Designing a small binder for a DNA polymerase III delta domain

The target is a bacterial protein containing a DNA polymerase III delta N-terminal domain. The site lies across helices and loops in its C-terminal half. No binder described here has been made or tested, so all structures and outcomes are predictions.

Target sequence: MLYVYCGADADTARKKVQATIGKMLAKNPDALYFRVTPDVLKEYDFDELTGSQTLFKREYVVVLDSLFGSDEGQEIVLTNIQKIADAPHPFFVLDGQIAAPIRSKLEKYAQKIYEFSTPVNTKANTFNLFSLADALGEKNVRRLWILFREAKQRGYSDEEIHGILFWMLKSLALAAQTTTPEDAGMKPYPYNKTKRLLKNFRSQEYLEALLTKFALLPQHARRHGSPLEIELEIFILSLE

Starting binder: RRSSLSREEAREKLEELSDLLAEAIENPPDDTEDLFEAFKDFFTFFRDVPEDFFSPEFYARFKELPRDFYDFFAKNE

Structure prediction before any mutation:
Amino acid sequence: MLYVYCGADADTARKKVQATIGKMLAKNPDALYFRVTPDVLKEYDFDELTGSQTLFKREYVVVLDSLFGSDEGQEIVLTNIQKIADAPHPFFVLDGQIAAPIRSKLEKYAQKIYEFSTPVNTKANTFNLFSLADALGEKNVRRLWILFREAKQRGYSDEEIHGILFWMLKSLALAAQTTTPEDAGMKPYPYNKTKRLLKNFRSQEYLEALLTKFALLPQHARRHGSPLEIELEIFILSLE
Amino acid sequence: RRSSLSREEAREKLEELSDLLAEAIENPPDDTEDLFEAFKDFFTFFRDVPEDFFSPEFYARFKELPRDFYDFFAKNE
């Protein structure tokens, strides 16, 4: 049985695999734990580790730690990948970022792959947080809210989302009170786009009130003991 | 505009909205805009509520319902 814990956030990957193994060893205190690193790789016989019967007649829990960080370790894991996948006890791959061709091979054999990266480096990671700003400028409340929920599911913080939306409100307010990109400190294309979005907002006074309310939203959430997520959701869905 | 939405009225609206979602899941409409407008209108009542409006019970349900709606709309977008 093969499980993979990997990604750019190696500390989180290690913490999660260790928590999982800790639970497994608590349920089966007679299980034998093996941690295979590049430094001790030659001390282990993978035919024994992957066999249907263990030398000590006990369940094994095996961690393959940082083996993809060396050519020798990588070759041994990939050469034995079928035996590892078919083994009657768990093998945990714990590594950093794994190259795409190798990742694809691991996906064929792994029971599960857990990748702990800073958000977003796959096709599903084409999500652009600045799309929330575009939806806000268009006053497309439905799309803004869907993008907000998707950002939360992808692990963006409430503060990151607030920052993008606040930036957009500031840009709109600035475009409303200026007549040239230079006066706004903006490049011509972004300025002209922002200027056209102003038709969706009833007045400069409305934008300034909206900006002021939104600027204070994190402080308001903190004083009320409510999550900023809820305050953001109410703000988005109650837009006029 | 009125800001005197009672906790009982809010609870009733939350139940009505939950029932609308359950109906839509069982019999998906061809056009989901009316459902989204009902969902959006629900949140309009909370724009200016008092700081202590949310009881723990109401808050728990208030938090969960938007996630159920997101799951529905994400499938039908």

The binder has 77 residues and meets the site mainly through its second and third helices. Every residue below numbered above 77 belongs to the target, and the others to the binder. Each trial modifies the incumbent, the best design so far.

Q: Trial 1 puts arginine in place of Lys40, which rests on Val141 and Leu237, and valine in place of Ala74, which has no steady contact. Does this strengthen, weaken or preserve binding?

A: Strengthens, by this estimate, and both replacements carry forward. Arg40 keeps the packing and hydrogen-bonds to the backbone of Leu237 and Leu239, while Glu51 gains a backbone hydrogen bond with His224. Arginine's broad tip suits backbone carbonyls, though its contribution is not isolated.

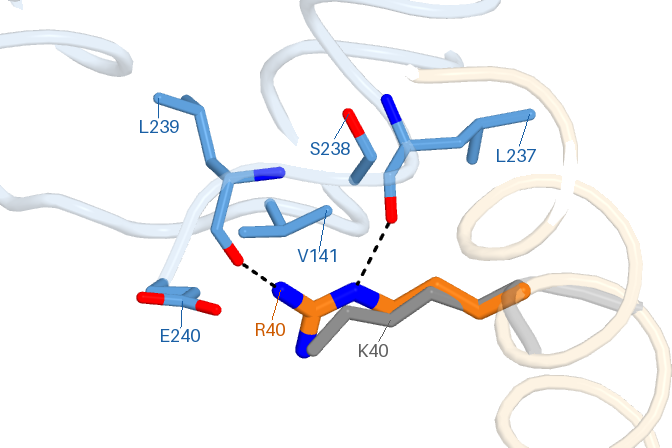
Arginine (orange) in place of Lys40 (gray, overlaid on the new pose), near target Val141, Leu237 and Leu239 (blue). The close-ups each come from a single predicted structure, whose polar contacts are dashed; the text counts only contacts that most of the models share.

Q: Trial 2 puts arginine in place of Pro66, aspartate in place of Tyr70 and asparagine in place of Val74. Pro66 touches Glu233, Tyr70 covers Trp145, Ile146, Arg149 and Gln153, and Val74 has no steady partner. Would the binder bind better or worse?

A: Far worse, the prediction says. Arg66 forms salt bridges with Glu229 and Glu233 but approaches the like-charged Arg149, and Asp70 loses Ile146 and Gln153. Repulsion and lost ring packing probably outweigh the new bridges.

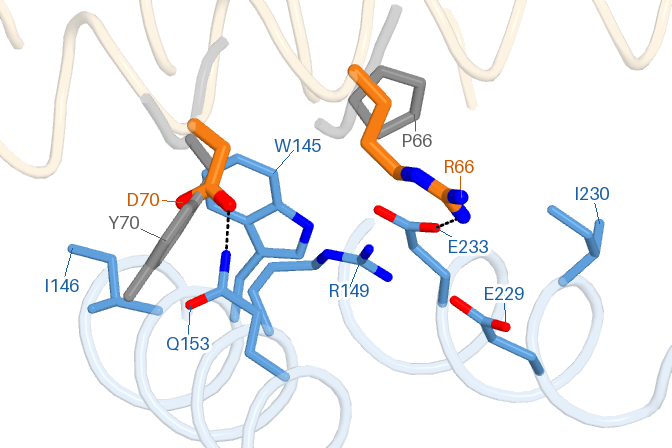
Aspartate in place of Tyr70 and arginine in place of Pro66, near target Trp145, Arg149 and Glu233.

Q: Trial 3 puts tyrosine in place of the backbone-bonding Arg40, leucine in place of Phe62 and isoleucine in place of Phe73. Phe62 contacts Ile230 and Ile234, and Phe73 contacts Arg142 and Trp145. Would this variant be preferred for engaging the target?

A: No, the incumbent is predicted to bind better. Tyr40 loses the Leu237 hydrogen bond, Leu62 misses Ile234 and Ile73 misses Arg142. Glu33 also loses its salt bridge with Arg142. Reduced reach may explain the result, despite gains at Arg47 and Phe69.

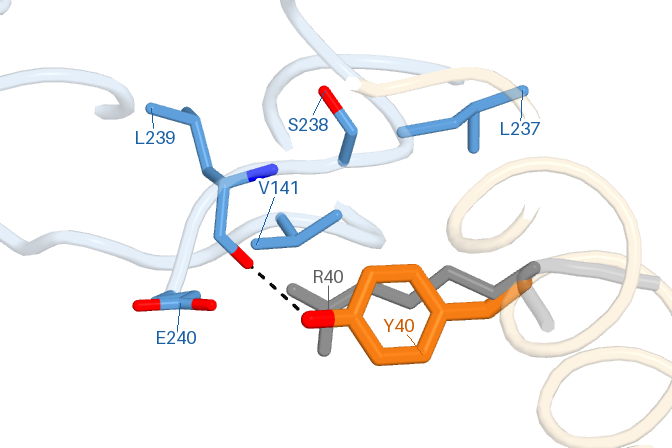
Tyrosine in place of Arg40, near target Val141, Leu237 and Leu239.

Q: Trial 4 puts alanine in place of Phe36, which lies against Val141, Arg142, Trp145 and Leu237, and tyrosine in place of Phe43, which touches Ile234 and Leu237. What is your estimate for binding?

A: It weakens greatly, by this estimate. Ala36 makes no steady contact, Tyr43 loses Ile234, and Thr32 stops hydrogen-bonding to Arg142. An emptied hydrophobic patch and a hydroxyl in nonpolar surroundings could both contribute.

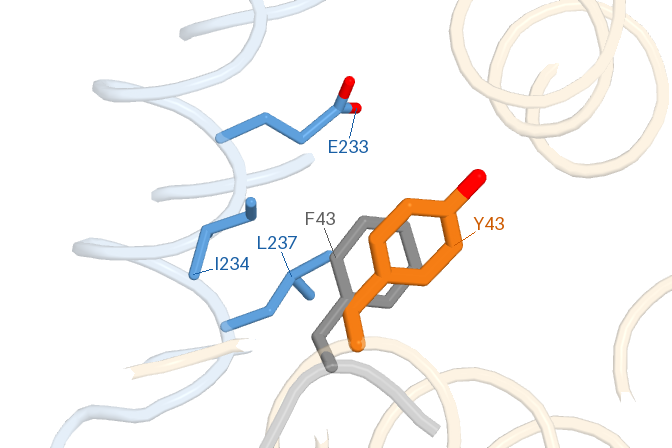
Tyrosine in place of Phe43, near target Glu233, Ile234 and Leu237.

Q: Trial 5 puts lysine in place of Arg40, bonded to the Leu237 and Leu239 backbone, and glutamine in place of Glu77, which lacks a steady partner. Better or worse?

A: Neither; predicted binding is similar, and the incumbent stays. Lys40 touches only Val141, and Gln77 grazes Ile146. Losing the backbone bonds apparently costs little, which cautions against crediting arginine alone for trial 1.

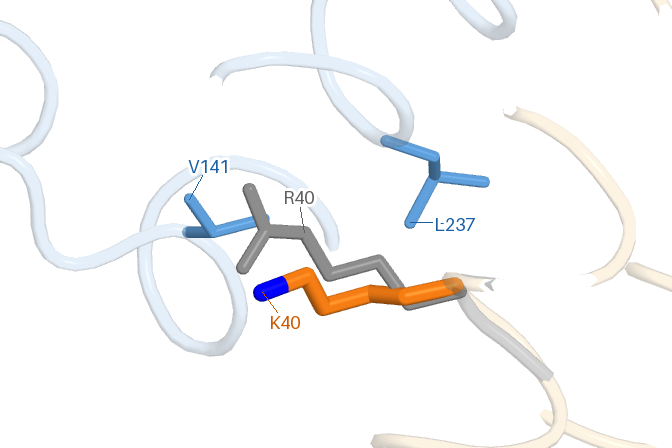
Lysine in place of Arg40, with the old binder overlaid, near target Val141 and Leu237.

Q: Trial 6 puts asparagine in place of Glu33, the salt-bridge partner of Arg142, and leucine in place of Phe36, nestled among Val141, Trp145 and Leu237. Is the variant preferred?

A: No, the incumbent is expected to bind far better. The variant has no reliable pose, so its contacts are unknown. Leucine may underfill the ring's space, and neutral asparagine cannot form the salt bridge.

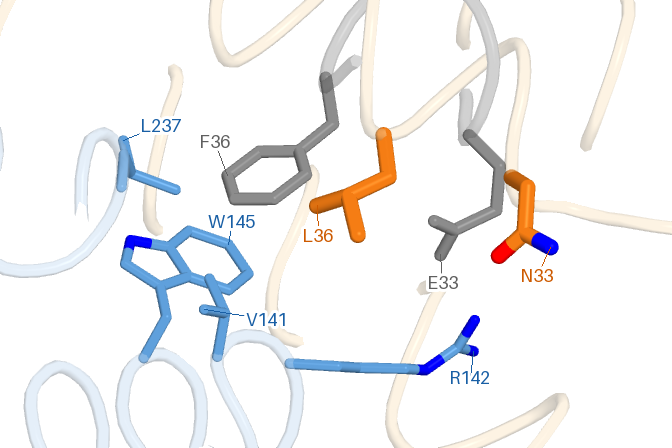
Leucine in place of Phe36 and asparagine in place of Glu33, near target Val141, Arg142 and Trp145.

Q: Trial 7 puts alanine in place of Phe39, which contacts Trp145 and Leu237, and lysine in place of Arg40, beside Val141 and Leu237. Is binding strengthened, weakened or preserved?

A: Greatly weakened, by this estimate, with no dependable placement on the target. Lysine is tolerated in trial 5, so suspicion falls on alanine, probably too small to fill this nonpolar space.

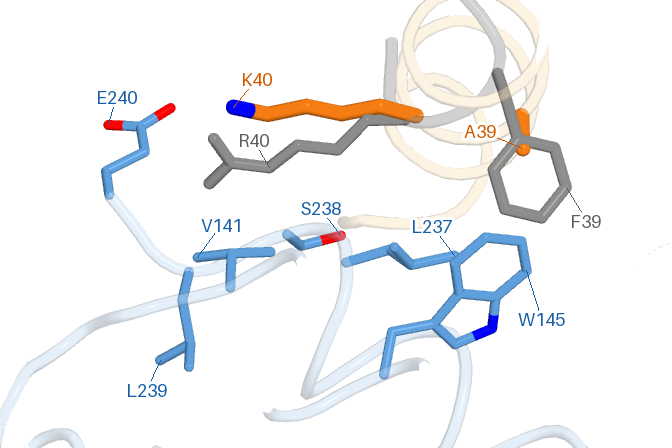
Lysine in place of Arg40 and alanine in place of Phe39, near target Val141, Trp145 and Leu237.

Q: Trial 8 puts glutamate in place of Phe46, which touches Ile234, and aspartate in place of Phe62, which touches Ile230 and Ile234. Would binding be better or worse?

A: Far worse, as modelled. Neither acid makes steady contact, the binder shifts, and Arg47 loses its salt bridge with Glu240. These isoleucines likely need hydrophobic partners, since burying a charge against them is costly.

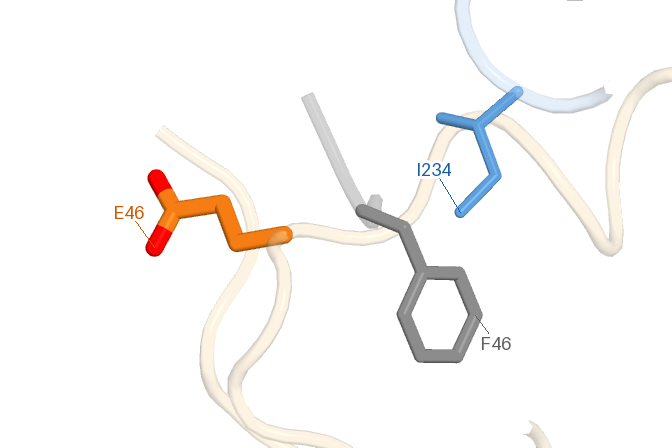
Glutamate in place of Phe46, near target Ile234.

Q: Trial 9 puts methionine in place of Phe69, leucine in place of Tyr70 and proline in place of Glu77. Phe69 grazes Trp145, Tyr70 stretches from Trp145 to Gln153, and Glu77 has no steady contact. Does the variant beat the incumbent?

A: No, the incumbent has the better predicted binding. Met69 settles against Trp145 and Pro77 brushes Arg142, while Leu70 keeps Trp145, Ile146 and Arg149 but loses Gln153. Leucine may cover this surface less fully than a ring, though the replacements cannot be separated.

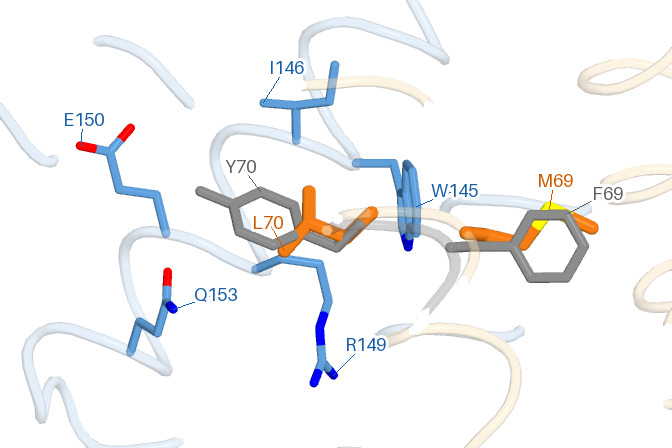
Leucine in place of Tyr70 and methionine in place of Phe69, near target Trp145, Ile146 and Arg149.

Q: Trial 10 puts methionine in place of Arg47, which touches Ser238 and pairs with Glu240, and glutamine in place of Arg67, near the like-charged Arg149. Does this strengthen, weaken or preserve binding?

A: Preserves it, by this estimate, so the incumbent remains. Met47 trades the salt bridge for contact with Lys213, and Gln67 hydrogen-bonds to Arg149. Relieved repulsion may offset the lost bridge, or neither may matter much.

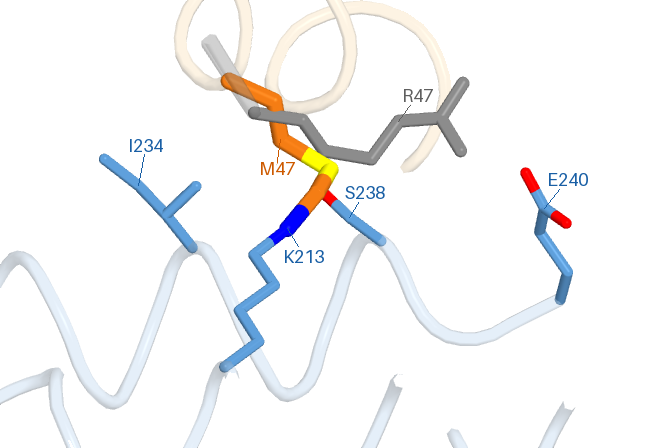
Methionine in place of Arg47, near target Lys213, Ser238 and Glu240.

Q: Trial 11 puts leucine in place of Phe39, isoleucine in place of Phe46 and serine in place of Pro66. The old residues touch Trp145 and Leu237, Ile234, and Glu233, respectively. Would the binder do better or worse?

A: Better, the prediction says, and all three join the incumbent. Leu39 and Ile46 keep their partners, and Ser66 hydrogen-bonds to Glu233. Phe43, Arg47 and Glu51 reach Glu233, Ile234 and His220, respectively, though Tyr70 loses Gln153. Trimmer hydrophobic side chains may allow closer seating, and serine suits a helix better than proline.

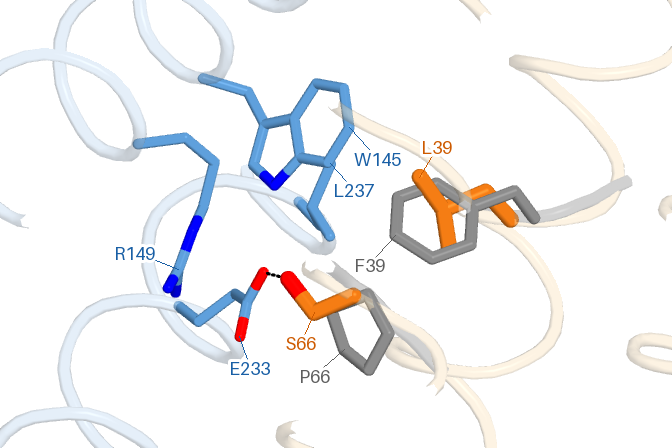
Leucine in place of Phe39 and serine in place of Pro66, near target Trp145, Glu233 and Leu237.

Q: Trial 12 puts histidine in place of Phe36, asparagine in place of Thr44 and leucine in place of Glu51. Phe36 occupies the patch around Trp145, Thr44 skims Leu237 and Ser238, and Glu51 touches His220 and His224. Is this variant preferred?

A: No, the incumbent is predicted to bind far better, and the variant's pose is uncertain. Polar histidine may suit the patch poorly. Every variant lacking Phe36 fares badly, although each carries other replacements.

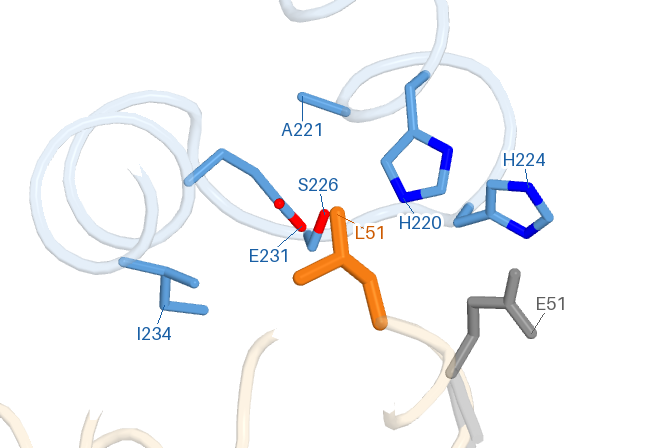
Leucine in place of Glu51, overlaid on the earlier pose, near target His220 and His224.

Q: Trial 13 puts glutamine in place of Thr44, at the fringe of Leu237 and Ser238, and tyrosine in place of Ser66, which hydrogen-bonds to Glu233. What is your estimate?

A: Binding weakens sharply, by this estimate, and no convincing pose emerges. Tyrosine, like arginine earlier, may crowd the space between Arg149 and Glu233. Position 44 changes in trial 12 too, so it remains a suspect.

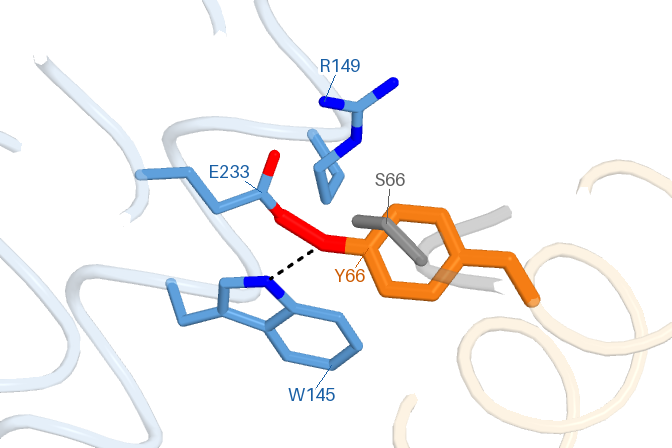
Tyrosine in place of Ser66, near target Trp145, Arg149 and Glu233.

Q: Trial 14 puts arginine in place of Lys63, which pairs with Glu229, and isoleucine in place of Arg67, now without a steady contact. Better or worse?

A: Better, as computed, and both replacements are kept. Arg63 retains the salt bridge and adds packing against Glu229, despite nearing Arg149. Ile67 lies against Arg149, which also gains a hydrogen bond from Ser66. The hydrocarbon stem of Arg149 plausibly welcomes a nonpolar neighbor.

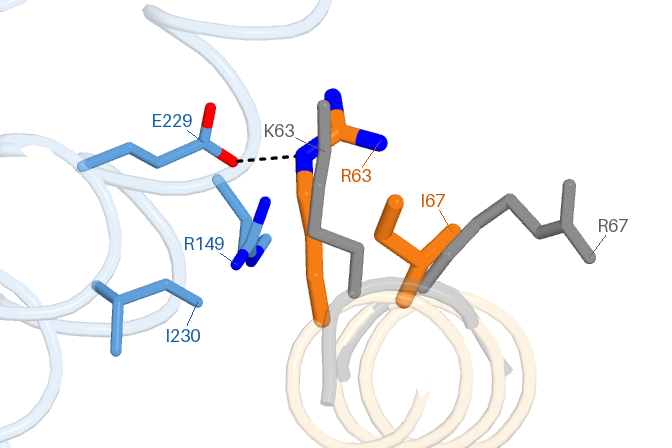
Arginine in place of Lys63 and isoleucine in place of Arg67, near target Arg149 and Glu229.

Q: Trial 15 puts glycine in place of Pro28, glutamine in place of Glu37 and proline in place of Glu51. Only Glu51 has steady contacts, with His220 and His224. Would the variant be preferred?

A: No; neither is expected to bind better, and the incumbent stands. Pro51 keeps only His224, Ser66 and Ile67 lose Arg149, and Arg47 loses its hydrogen bond to Ser238. The contacts do not explain the tie.

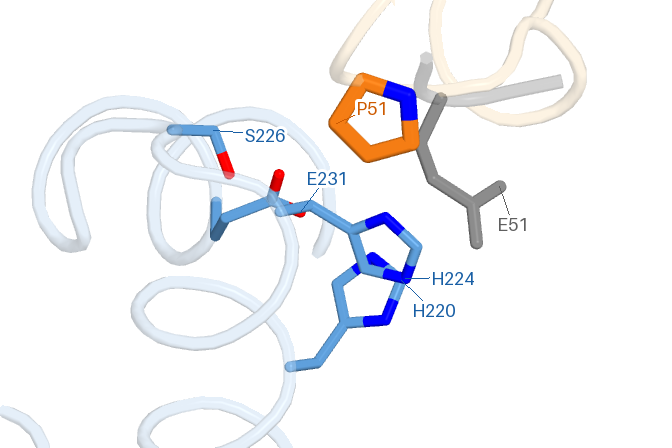
Proline in place of Glu51, near target His220 and His224.

The best design comes from trial 14 and is predicted to bind far better than the start, with a confidently modelled interface. It carries the replacements Leu39, Arg40, Ile46, Arg63, Ser66, Ile67 and Val74.

Final binder: RRSSLSREEAREKLEELSDLLAEAIENPPDDTEDLFEALRDFFTFIRDVPEDFFSPEFYARFRELSIDFYDFFVKNE

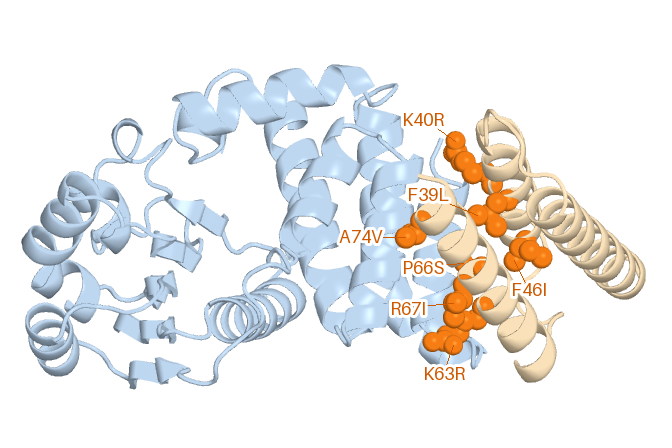
The final complex, with the target pale blue, the binder pale orange and side chains that differ from the start as orange spheres.

For this target, the predictions favor hydrophobic coverage of Val141, Trp145, Ile146, Ile230, Ile234 and Leu237. On the binder, that means aromatic rings at 36, 43, 62, 70 and 73, with medium aliphatic side chains sufficient at 39 and 46. Around this core they favor a small polar residue at 66 for Glu233, a nonpolar one at 67 for Arg149, and retaining the charge pairs of Glu33 with Arg142 and Arg63 with Glu229. Positions 40, 47 and 51 appear more forgiving. Since replacements come in groups, these preferences are inferences. The predictions argue most against replacing Phe36, shrinking 39 to alanine, putting bulk at 66, and placing acids at 46, 62 or 70.